Tuning an antibody Fv against a Reelin domain-containing protein

The starting design is an antibody Fv, a pair of heavy-chain and light-chain variable domains, seated against a loop-rich face of a Reelin domain-containing protein. Residues are numbered sequentially along each chain shown, not by an antibody scheme.

Target sequence: MISKLLVALVLCWGVQSFPDGAPIDTCVKERQNQPNHGQHRTQPISSLPYRVVASSMLFGPNTPITVTIEGAETFKGFFLQARSIDTDQWIGTWENAPNTTIHPECSSITHADPKEKLRAVLLWRAPPDAQGRVYFTGTVLKNYSTFWSNLIAEAPQDAAQLQILG

Starting design: VH: QVQLQESGGGLVQPRGSLKLSCAASGFTSDNVMENWVRQAPGKGLEWVARITNILGDYATYYADSVRDRFTISRDDSQSMLYLQMNNLKTEDTGIYYCVRKELGQEPDYWGQGTTLTVSS VL: DIQLTQSPSSLAVSAGEKVTMNCKSSQNLLDGYKKFDPLAWYRQKPGQSPKLLIYWASVRASGVPDRFTGSGSGTDFTLTISSVQAEDLAVYYCKQSLKLPTFGGGTKLEIK

The two are predicted to dock like this:
């Protein structure tokens, strides 16, 4: 009886979820921002029940940008990374927020608990000696089997000229 | 199945012009950064040019060796990348690869290459 | 411009031997953090396009055998092939992407 339960638990560990946030190696895996959930696959973008919205995509030195995840359904997790639009390199830093973990090595922020959330408000800060354009990419997880990867945050039309998103 | 196919290479005299094309298929979106990389005969790889997507206002970047002579452009409605090459020099001779990378991902994809020969 | 210098320019080994090749950057590739340098390794087999092997100095791309190992940081980087196979006949290039990309001159590997 116990050995069958142990085998089942071991098989489930092969498909990892990250209740305390995505580990740092998520930054560098080939399919970045995608959880290793075994046979489960990212959902079609057309089914996304959330919005990921950045307050701006333009920055000067030390410019703060707010990134908000919200929608009509709860989500349990997320992983977001900031990248330069021009070079696709990691850029800037995240400020601490309740129940989040920061990976400064790759300009990333993730959830720190498995609780259901309706909204996350995250603050990114541009480098002190740079100006340019930034985008935010990542994953939002409704639960272990249901997630949307390779998301790109929307920006306001007046700040980003992103009419193709409207 | 991701595919990139260059075309338009050939033999051109010095100071001539030629336009290279690269057709892409199998990608899921236009959220890509595109590059041209060349390789002279018997030599190494040289990055030539880059173009961003709509989020970057299609900003372009060039190696110093080609600045003001080459123009990179893209047409997302047709999934095409172009390289207009003017005032060609013999040192521009080589194989030209188109290289495409999805934003936020690390792997890039390379075409088969098209050969440009600049000879008097 | 960041210059990458690869060494040796060529080498020949027997199948099964260990191979080490180096890439030296003219500038420090660290961006203030020491874990992930924007350095990649490519393999170009004869008559083929380059294929990505290693990125972020040490992370293997999907489908790349574990005999390929990238290491190093800052200015000095190494690609190691632990047991060379006949299919590893190729030229190997390093590339930096800290700024506009540049490639090393290549290391040609021949199998006896």
């Amino acid at each position: 009886m116990i050995s069958k339960l142990l085998v089942a638990l071991v098989l489930c560990w092969g498909v990892q979820s990250f209740p305390d946030g995505a580990p740092i190696d998520t930054c560098v895996k080939e399919r970045q921002n995608q959880p290793n959930h075994g046979q489960h696959r990212t959902q079609p973008i057309s089914s996304l029940p959330y919005r990921v919205v950045a307050s701006s995509m333009l920055f000067g030195p030390n410019t703060p940008i707010t990134v908000t995840i919200e929608g009509a359904e709860t989500f349990k997790g997320f992983f977001l990374q900031a990248r330069s639009i021009d070079t696709d390199q990691w850029i800037g830093t995240w400020e601490n927020a309740p129940n989040t973990t920061i990976h400064p090595e790759c300009s990333s922020i993730t959830h720190a608990d498995p609780k259901e959330k309706l909204r996350a408000v995250l603050l990114w800060r541009a480098p002190p000696d740079a100006q340019g354009r930034v985008y935010f990419t990542g994953t939002v997880l409704k639960n272990y089997s249901t997630f949307w990867s390779n998301l790109i945050a929307e920006a306001p039309q007046d700040a980003a000229q992103l009419q193709i998103l409207g | 199945q991701v595919q990139l196919q260059e075309s338009g290479g050939g033999l051109v005299q010095p100071r001539g012009s030629l336009k290279l094309s690269c057709a892409a298929s199998g990608f899921t979106s236009d959220n890509v950064m595109e590059n041209w990389v060349r390789q002279a005969p018997g030599k190494g790889l040289e990055w030539v040019a880059r173009i961003t997507n709509i989020l970057g206002d299609y900003a372009t970047y060039y190696a110093d060796s080609v600045r003001d002579r080459f123009t990179i452009s893209r047409d997302d409605s047709q999934s095409m990348l172009y390289l207009q090459m003017n005032n060609l020099k013999t040192e521009d001779t080589g194989i030209y690869y188109c290289v495409r990378k999805e934003l936020g991902q690390e792997p890039d994809y390379w075409g088969q290459g098209t050969t440009l020969t600049v000879s008097s | 411009d960041i210059q990458l210098t690869q060494s040796p320019s060529s080498l020949a080994v027997s199948a099964g031997e260990k191979v080490t090749m180096n890439c030296k950057s003219s500038q420090n590739l660290l961006d203030g953090y020491k874990k992930f340098d924007p350095l990649a390794w490519y393999r170009q087999k004869p008559g083929q396009s380059p294929k990505l092997l290693i990125y972020w100095a040490s992370v293997r791309a999907s489908g790349v055998p574990d005999r390929f190992t990238g290491s190093g940081s800052g200015t000095d980087f190494t690609l190691t092939i632990s047991s060379v196979q006949a299919e590893d006949l190729a030229v190997y290039y390093c590339k930096q992407s800290l700024k506009l990309p540049t490639f090393g001159g290549g290391t040609k590997l021949e199998i006896k």

At the centre is CDR-H3. Heavy-chain Lys101 and Glu106 form salt bridges with target Asp88 and Arg83, respectively, and heavy-chain Leu103 rests against target Tyr135. To one side, CDR-H2 reaches target Met57, Ile85 and Arg133. To the other, light-chain Phe36 and Trp56 cover target Val28 and Trp90.

However plausible they look, all the structures and binding effects here are computed, not measured. Each mutant is built from and compared with the parent sequence, meaning the best design up to that point.

1. Aspartate in place of heavy-chain Gly104 is predicted to impair binding. The backbone keeps its hydrogen bonds to target Asp88 and Tyr135, and the new carboxylate adds salt bridges to target Arg31 and Arg83. Elsewhere, the light chain gains contacts while the heavy chain loses them with target Asn150 and Ile152. The contacts alone do not explain the result; perhaps burying a charge or giving up glycine's flexibility costs more than the salt bridges return. Glycine stays.

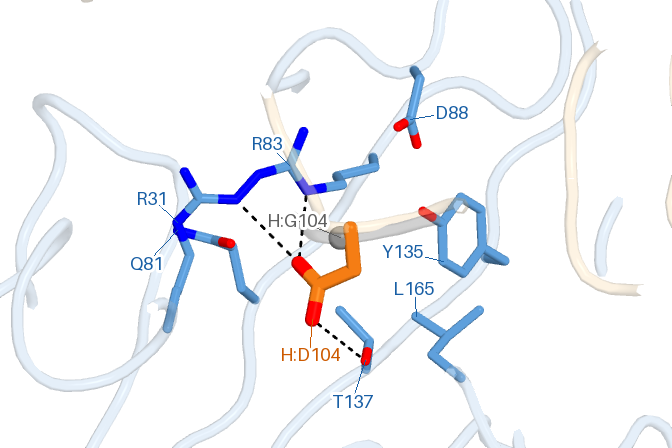
Aspartate (orange) in place of heavy-chain Gly104 (gray), with target residues including Arg31, Arg83, Asp88 and Tyr135 in blue. Each close-up shows one of several predicted models, with close polar atoms joined by dashes; the text counts only contacts that most of the models share.

2. With tyrosine in place of heavy-chain Leu103, the Fv is predicted to bind more tightly. Leucine touches only target Tyr135. Tyrosine keeps that contact, spreads onto target Ile85 and Asp88, and hydrogen-bonds to the Ile85 backbone. A broad ring with a polar tip seems to suit a site where nonpolar side chains lie beside an available backbone group. This mutant becomes the parent sequence.

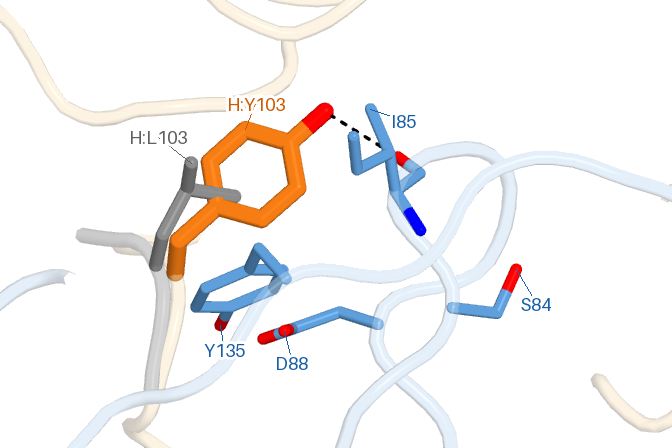
Tyrosine in place of heavy-chain Leu103, with target Ser84, Ile85, Asp88 and Tyr135.

3. Histidine in place of heavy-chain Tyr103, together with lysine in place of heavy-chain Gln105, is predicted to impair binding severely. No reliable bound arrangement emerges, so there are no new contacts to read. In the parent, Gln105 only grazes the target while Tyr103 engages three of its residues. Losing the tyrosine is thus a likely cause, though the pair cannot be separated. Neither substitution is kept.

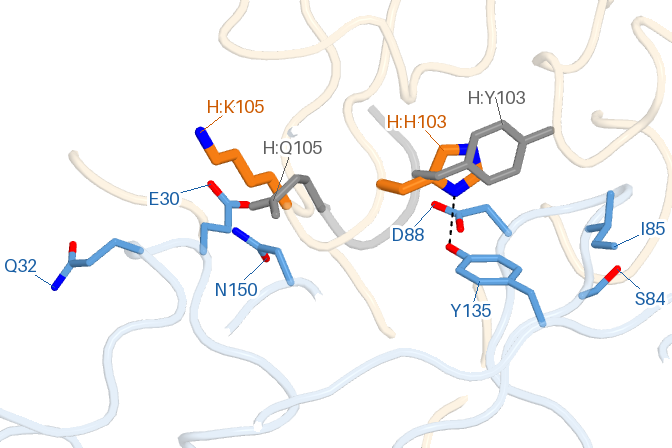
Histidine and lysine in place of heavy-chain Tyr103 and Gln105, with target residues including Glu30, Ile85, Asp88 and Tyr135.

4. Put leucine in place of light-chain Pro38, and the modelled interaction gets much weaker. The proline merely brushes target Gln89, yet the mutant cannot be placed on the target with any certainty. So small a contact hardly explains the loss, which may instead reflect a change in the shape of CDR-L1. The parent sequence stands.

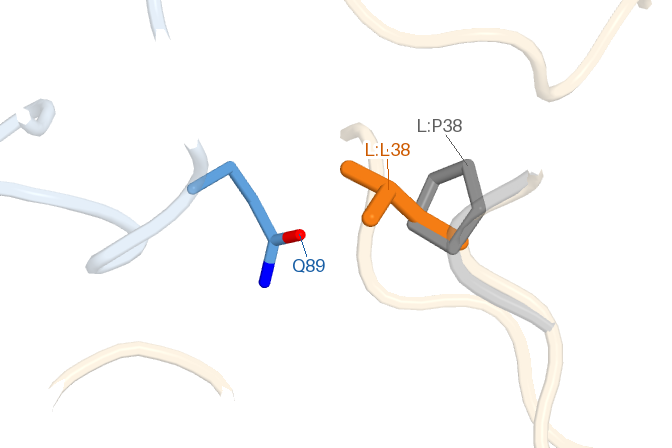
Leucine in place of light-chain Pro38 near target Gln89, with the mutant overlaid on the parent's pose.

5. A mutant with serine in place of heavy-chain Tyr58 and tyrosine in place of light-chain Phe36 is predicted to bind more tightly. Heavy-chain position 58 has no lasting target contact before or after. The light-chain ring stays against target Trp90 and trades target Ile24 and Glu105 for Val28, while nearby light-chain Tyr33 moves onto target Pro104 and Glu105. Tyrosine plausibly preserves aromatic packing while better suiting the polar surroundings, but either substitution could be responsible. Both are carried forward.

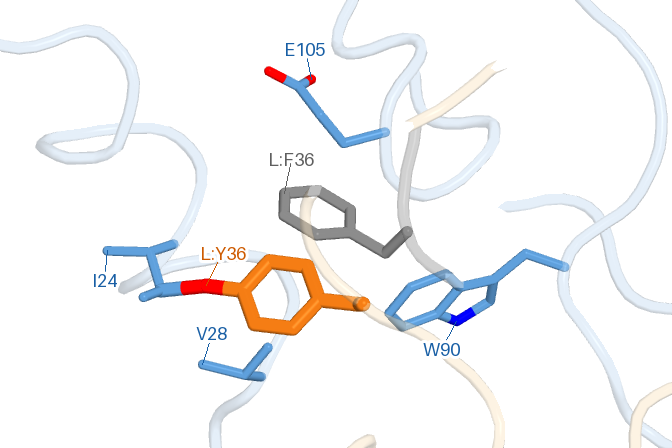
Tyrosine in place of light-chain Phe36, with target Ile24, Val28, Trp90 and Glu105.

6. Proline in place of heavy-chain Ala59 and lysine in place of light-chain Pro38 leave predicted binding about the same. The new proline sits more fully against target Arg133, and the lysine takes over the parent's contact with target Gln89. The Fv shifts, bringing heavy-chain Ile54 onto target Ile85 and Tyr135 but breaking the hydrogen bond from heavy-chain Gly56 to target Arg133. Gains and losses may cancel. The pair is not adopted, though it shows that light-chain position 38 can do without proline in this combination.

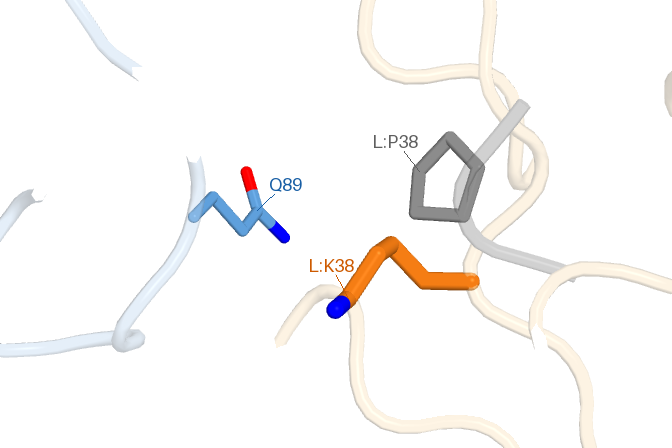
Lysine in place of light-chain Pro38, with target Gln89.

7. Tyrosine in place of heavy-chain Glu102, combined with asparagine in place of light-chain Lys34, is predicted to improve binding. Heavy-chain position 102 only skims target Asp88 either way, though removing a negative charge near that acid may help. Where the lysine has no stable partner, the shorter asparagine lies against target Trp90 and hydrogen-bonds to its backbone. The Fv also shifts, settling heavy-chain Ile54 onto target Ile85, Tyr135 and Ile152, and separating the positive charges of heavy-chain Lys101 and target Arg83. The credit belongs to the pair, and both enter the parent sequence.

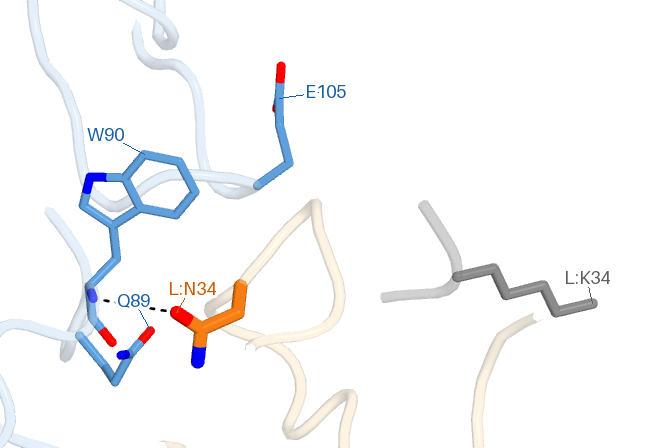
Asparagine in place of light-chain Lys34 near target Gln89, Trp90 and Glu105, with the earlier binder overlaid on the new pose.

8. With valine in place of heavy-chain Ile54 and phenylalanine in place of light-chain Trp56, the Fv is predicted to bind more weakly. Phenylalanine still meets target Val28 and Trp90. Valine, just one carbon smaller than isoleucine, loses its hold on target Ile85, Tyr135 and Ile152, and neighbouring heavy-chain Leu55 also leaves that Ile152. The lost hydrophobic packing points toward the valine without proving it responsible. Both substitutions are dropped.

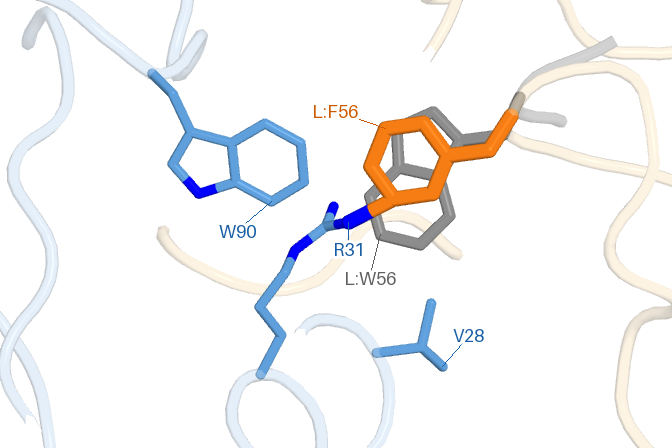
Phenylalanine in place of light-chain Trp56, with target Val28, Arg31 and Trp90.

9. Leucine in place of light-chain Pro38 and arginine in place of light-chain Tyr55 make the modelled interaction far weaker. The original residues contact target Gln89 and, faintly, target Glu30, whereas the mutant yields no dependable complex. Since the leucine alone has a similar effect in mutant 4, little can be concluded about the arginine. The parent sequence is unchanged.

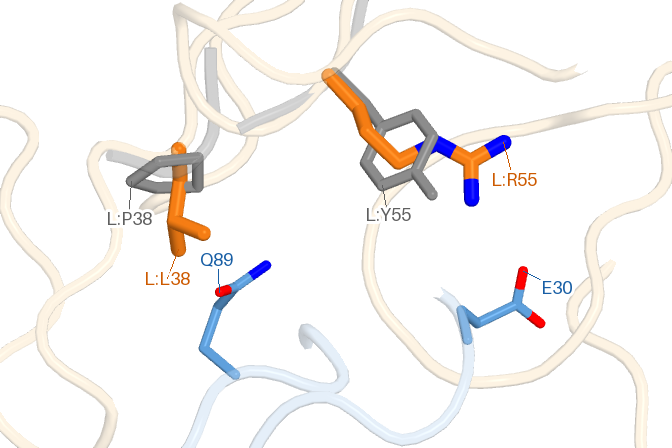
Leucine and arginine in place of light-chain Pro38 and Tyr55 near target Gln89 and Glu30, with the mutant overlaid on the parent's pose.

10. Aspartate in place of light-chain Tyr55 is predicted to impair binding greatly. This framework tyrosine makes only glancing contact with target Glu30, and aspartate makes none that persists. Yet the Fv moves: heavy-chain Ile54 leaves its hydrophobic patch, and heavy-chain Lys101 again approaches the like charge of target Arg83. The ring may support the binding orientation indirectly, and an acid could also be repelled by target Glu30. Tyrosine is retained.

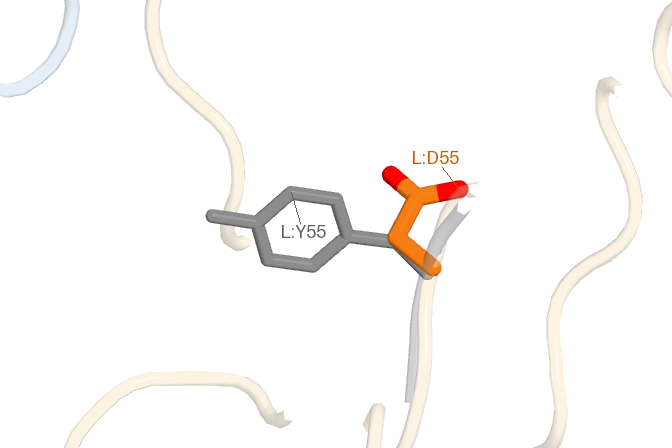
Aspartate in place of light-chain Tyr55, with the earlier binder overlaid on the new pose and no target residue near enough to draw.

11. Given isoleucine in place of heavy-chain Tyr103 and threonine in place of light-chain Tyr36, the Fv is predicted to bind much more weakly. Isoleucine reaches only target Tyr135. Threonine gives up the parent's hydrogen bond to target Asp25 and its packing against target Val28, and scarcely reaches target Trp90. Both replacements appear too short to do the work of the rings, although their shares of the loss are unknown. Neither goes forward.

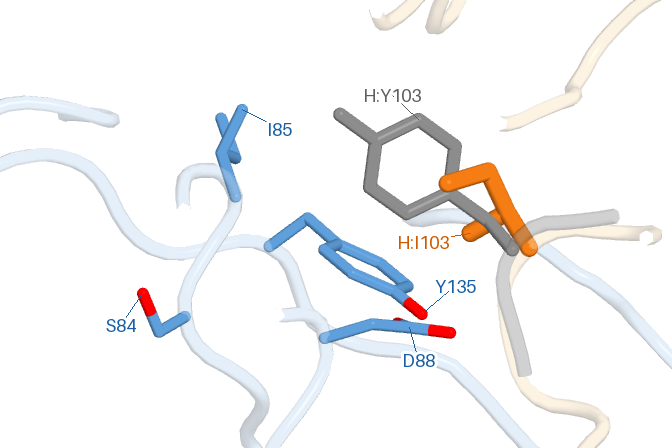
Isoleucine in place of heavy-chain Tyr103, with target Ser84, Ile85, Asp88 and Tyr135.

12. Arginine in place of heavy-chain Leu55, alongside isoleucine in place of heavy-chain Tyr103, is predicted to impair binding sharply. Arginine gains a hydrogen bond to the backbone of target Ile152 and a contact with target Glu154, but loses leucine's links to target Met57 and Gln157. Isoleucine again holds only target Tyr135. Its presence in the previous mutant makes it the common suspect and leaves the arginine's own effect unclear. The pair is set aside.

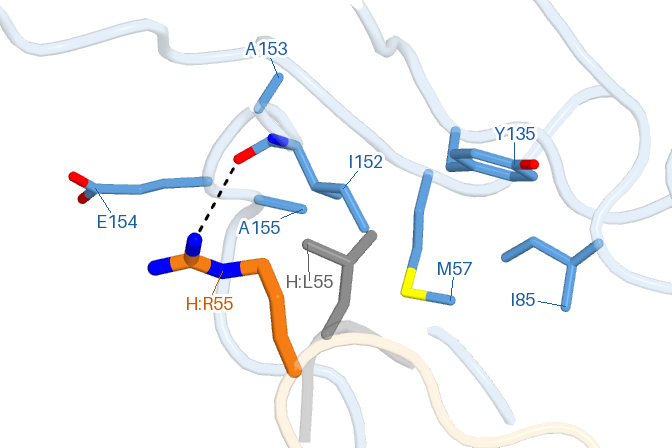
Arginine in place of heavy-chain Leu55, with target residues including Met57, Ile152 and Glu154.

13. With aspartate in place of heavy-chain Tyr103, the modelled interaction gets far weaker. No trustworthy placement of the Fv results. Judging from the parent, the substitution removes the ring that spans target Ile85 and Tyr135 and puts a negative charge near target Asp88, probably adding repulsion to lost packing. The parent keeps its tyrosine.

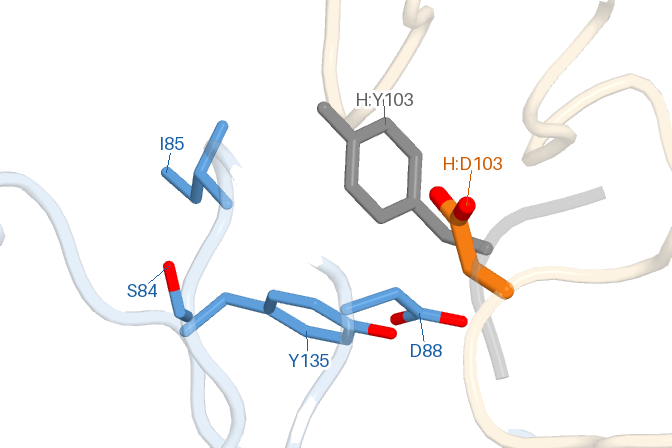
Aspartate in place of heavy-chain Tyr103, with target Ser84, Ile85, Asp88 and Tyr135.

14. Valine in place of heavy-chain Tyr103 is predicted to impair binding by a wide margin. It still touches target Tyr135, but the contacts with target Ile85 and Asp88 disappear, hydrogen bond included. New contacts from light-chain Trp56 to target Cys27 and Gln32 do not make up the difference. Being hydrophobic is apparently not enough here, and valine is not kept.

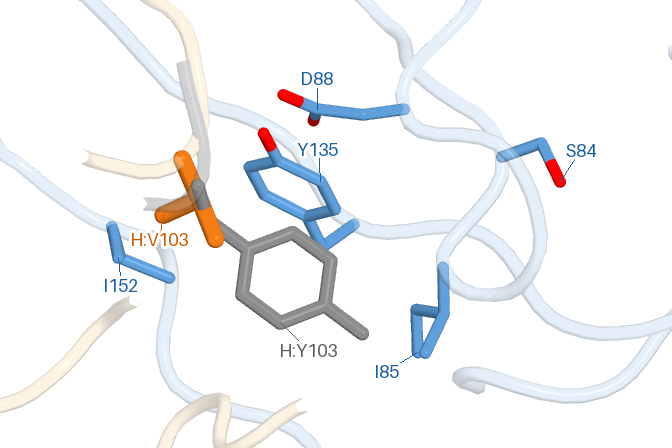
Valine in place of heavy-chain Tyr103, with target residues including Ile85, Asp88, Tyr135 and Ile152.

15. Serine in place of heavy-chain Asn31 and tyrosine in place of light-chain Trp56 leave the modelled interaction essentially unchanged. The smaller serine loosens a contact with target Ile152. Tyrosine stays on target Trp90, exchanges target Val28 for Ile24, and adds a hydrogen bond to target Gln89. The two may each be neutral or may offset one another. The parent sequence remains as it is.

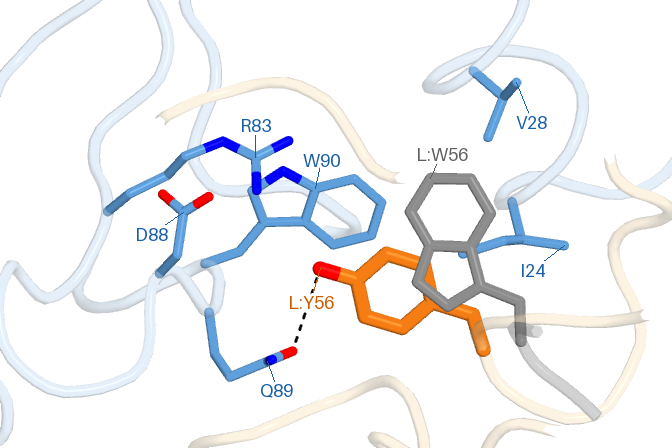
Tyrosine in place of light-chain Trp56, with target residues including Ile24, Val28, Gln89 and Trp90.

16. With leucine in place of heavy-chain Tyr103, restoring the starting residue, the mutant is predicted to bind more weakly. Leucine contacts target Asp88 and Tyr135 but offers target Ile85 neither packing nor a hydrogen bond. Light-chain Asn34 also loses its hydrogen bond to target Trp90. The setback is smaller than with valine, consistent with leucine's longer reach, but tyrosine stays.

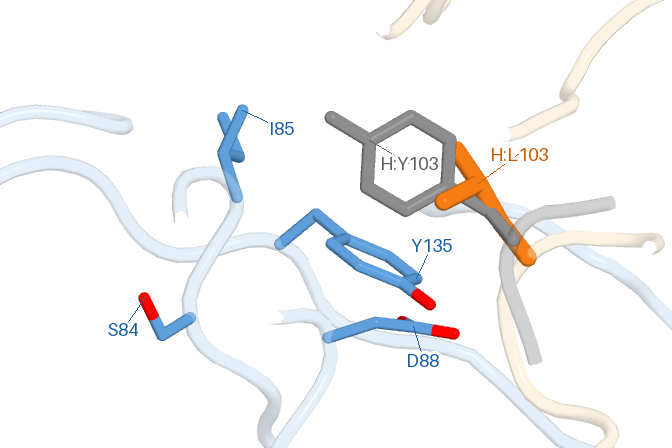
Leucine in place of heavy-chain Tyr103, with target Ser84, Ile85, Asp88 and Tyr135.

The best design overall is mutant 7, which has a confidently modelled interface and is predicted to bind far more tightly than the starting design. It carries heavy-chain Ser58, Tyr102 and Tyr103, with light-chain Asn34 and Tyr36.

Final design: VH: QVQLQESGGGLVQPRGSLKLSCAASGFTSDNVMENWVRQAPGKGLEWVARITNILGDSATYYADSVRDRFTISRDDSQSMLYLQMNNLKTEDTGIYYCVRKYYGQEPDYWGQGTTLTVSS VL: DIQLTQSPSSLAVSAGEKVTMNCKSSQNLLDGYNKYDPLAWYRQKPGQSPKLLIYWASVRASGVPDRFTGSGSGTDFTLTISSVQAEDLAVYYCKQSLKLPTFGGGTKLEIK

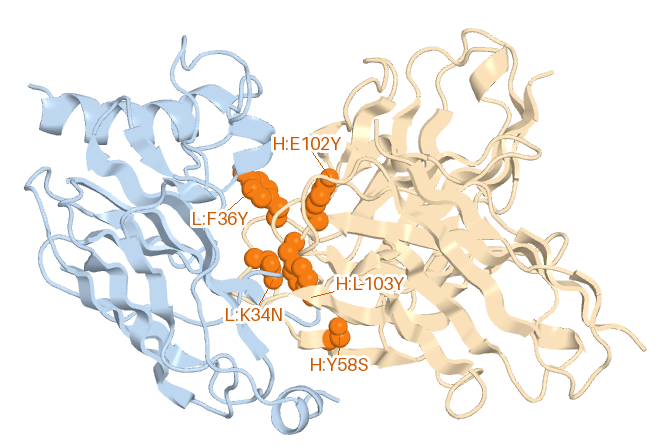
The whole final complex, with the target in pale blue, the binder in pale orange and side chains that differ from the start as orange spheres.

What does this target want from a binder? Most clearly, the predictions favor tyrosine at heavy-chain position 103, where a ring can cover target Ile85, Asp88 and Tyr135 and a hydroxyl can reach the backbone. Around it, the best design keeps glycine at heavy-chain position 104 and the salt bridges from heavy-chain Lys101 and Glu106 to target Asp88 and Arg83, although those two binder residues are never varied. A hydrophobic side chain with isoleucine's reach appears useful at heavy-chain position 54, facing target Ile85, Tyr135 and Ile152.

On the light chain, the predictions favor aromatic rings at positions 36 and 56 over target Val28 and Trp90, with Tyr36 hydrogen-bonding to target Asp25 and Asn34 to the backbone of target Trp90. These preferences come from paired substitutions and are less certain.

The predictions argue against short aliphatic or acidic residues at heavy-chain position 103, aspartate at heavy-chain position 104 or light-chain position 55, and leucine at light-chain position 38. Extra salt bridges do not guarantee a stronger modelled interaction, and a residue that hardly meets the target is not necessarily free to change.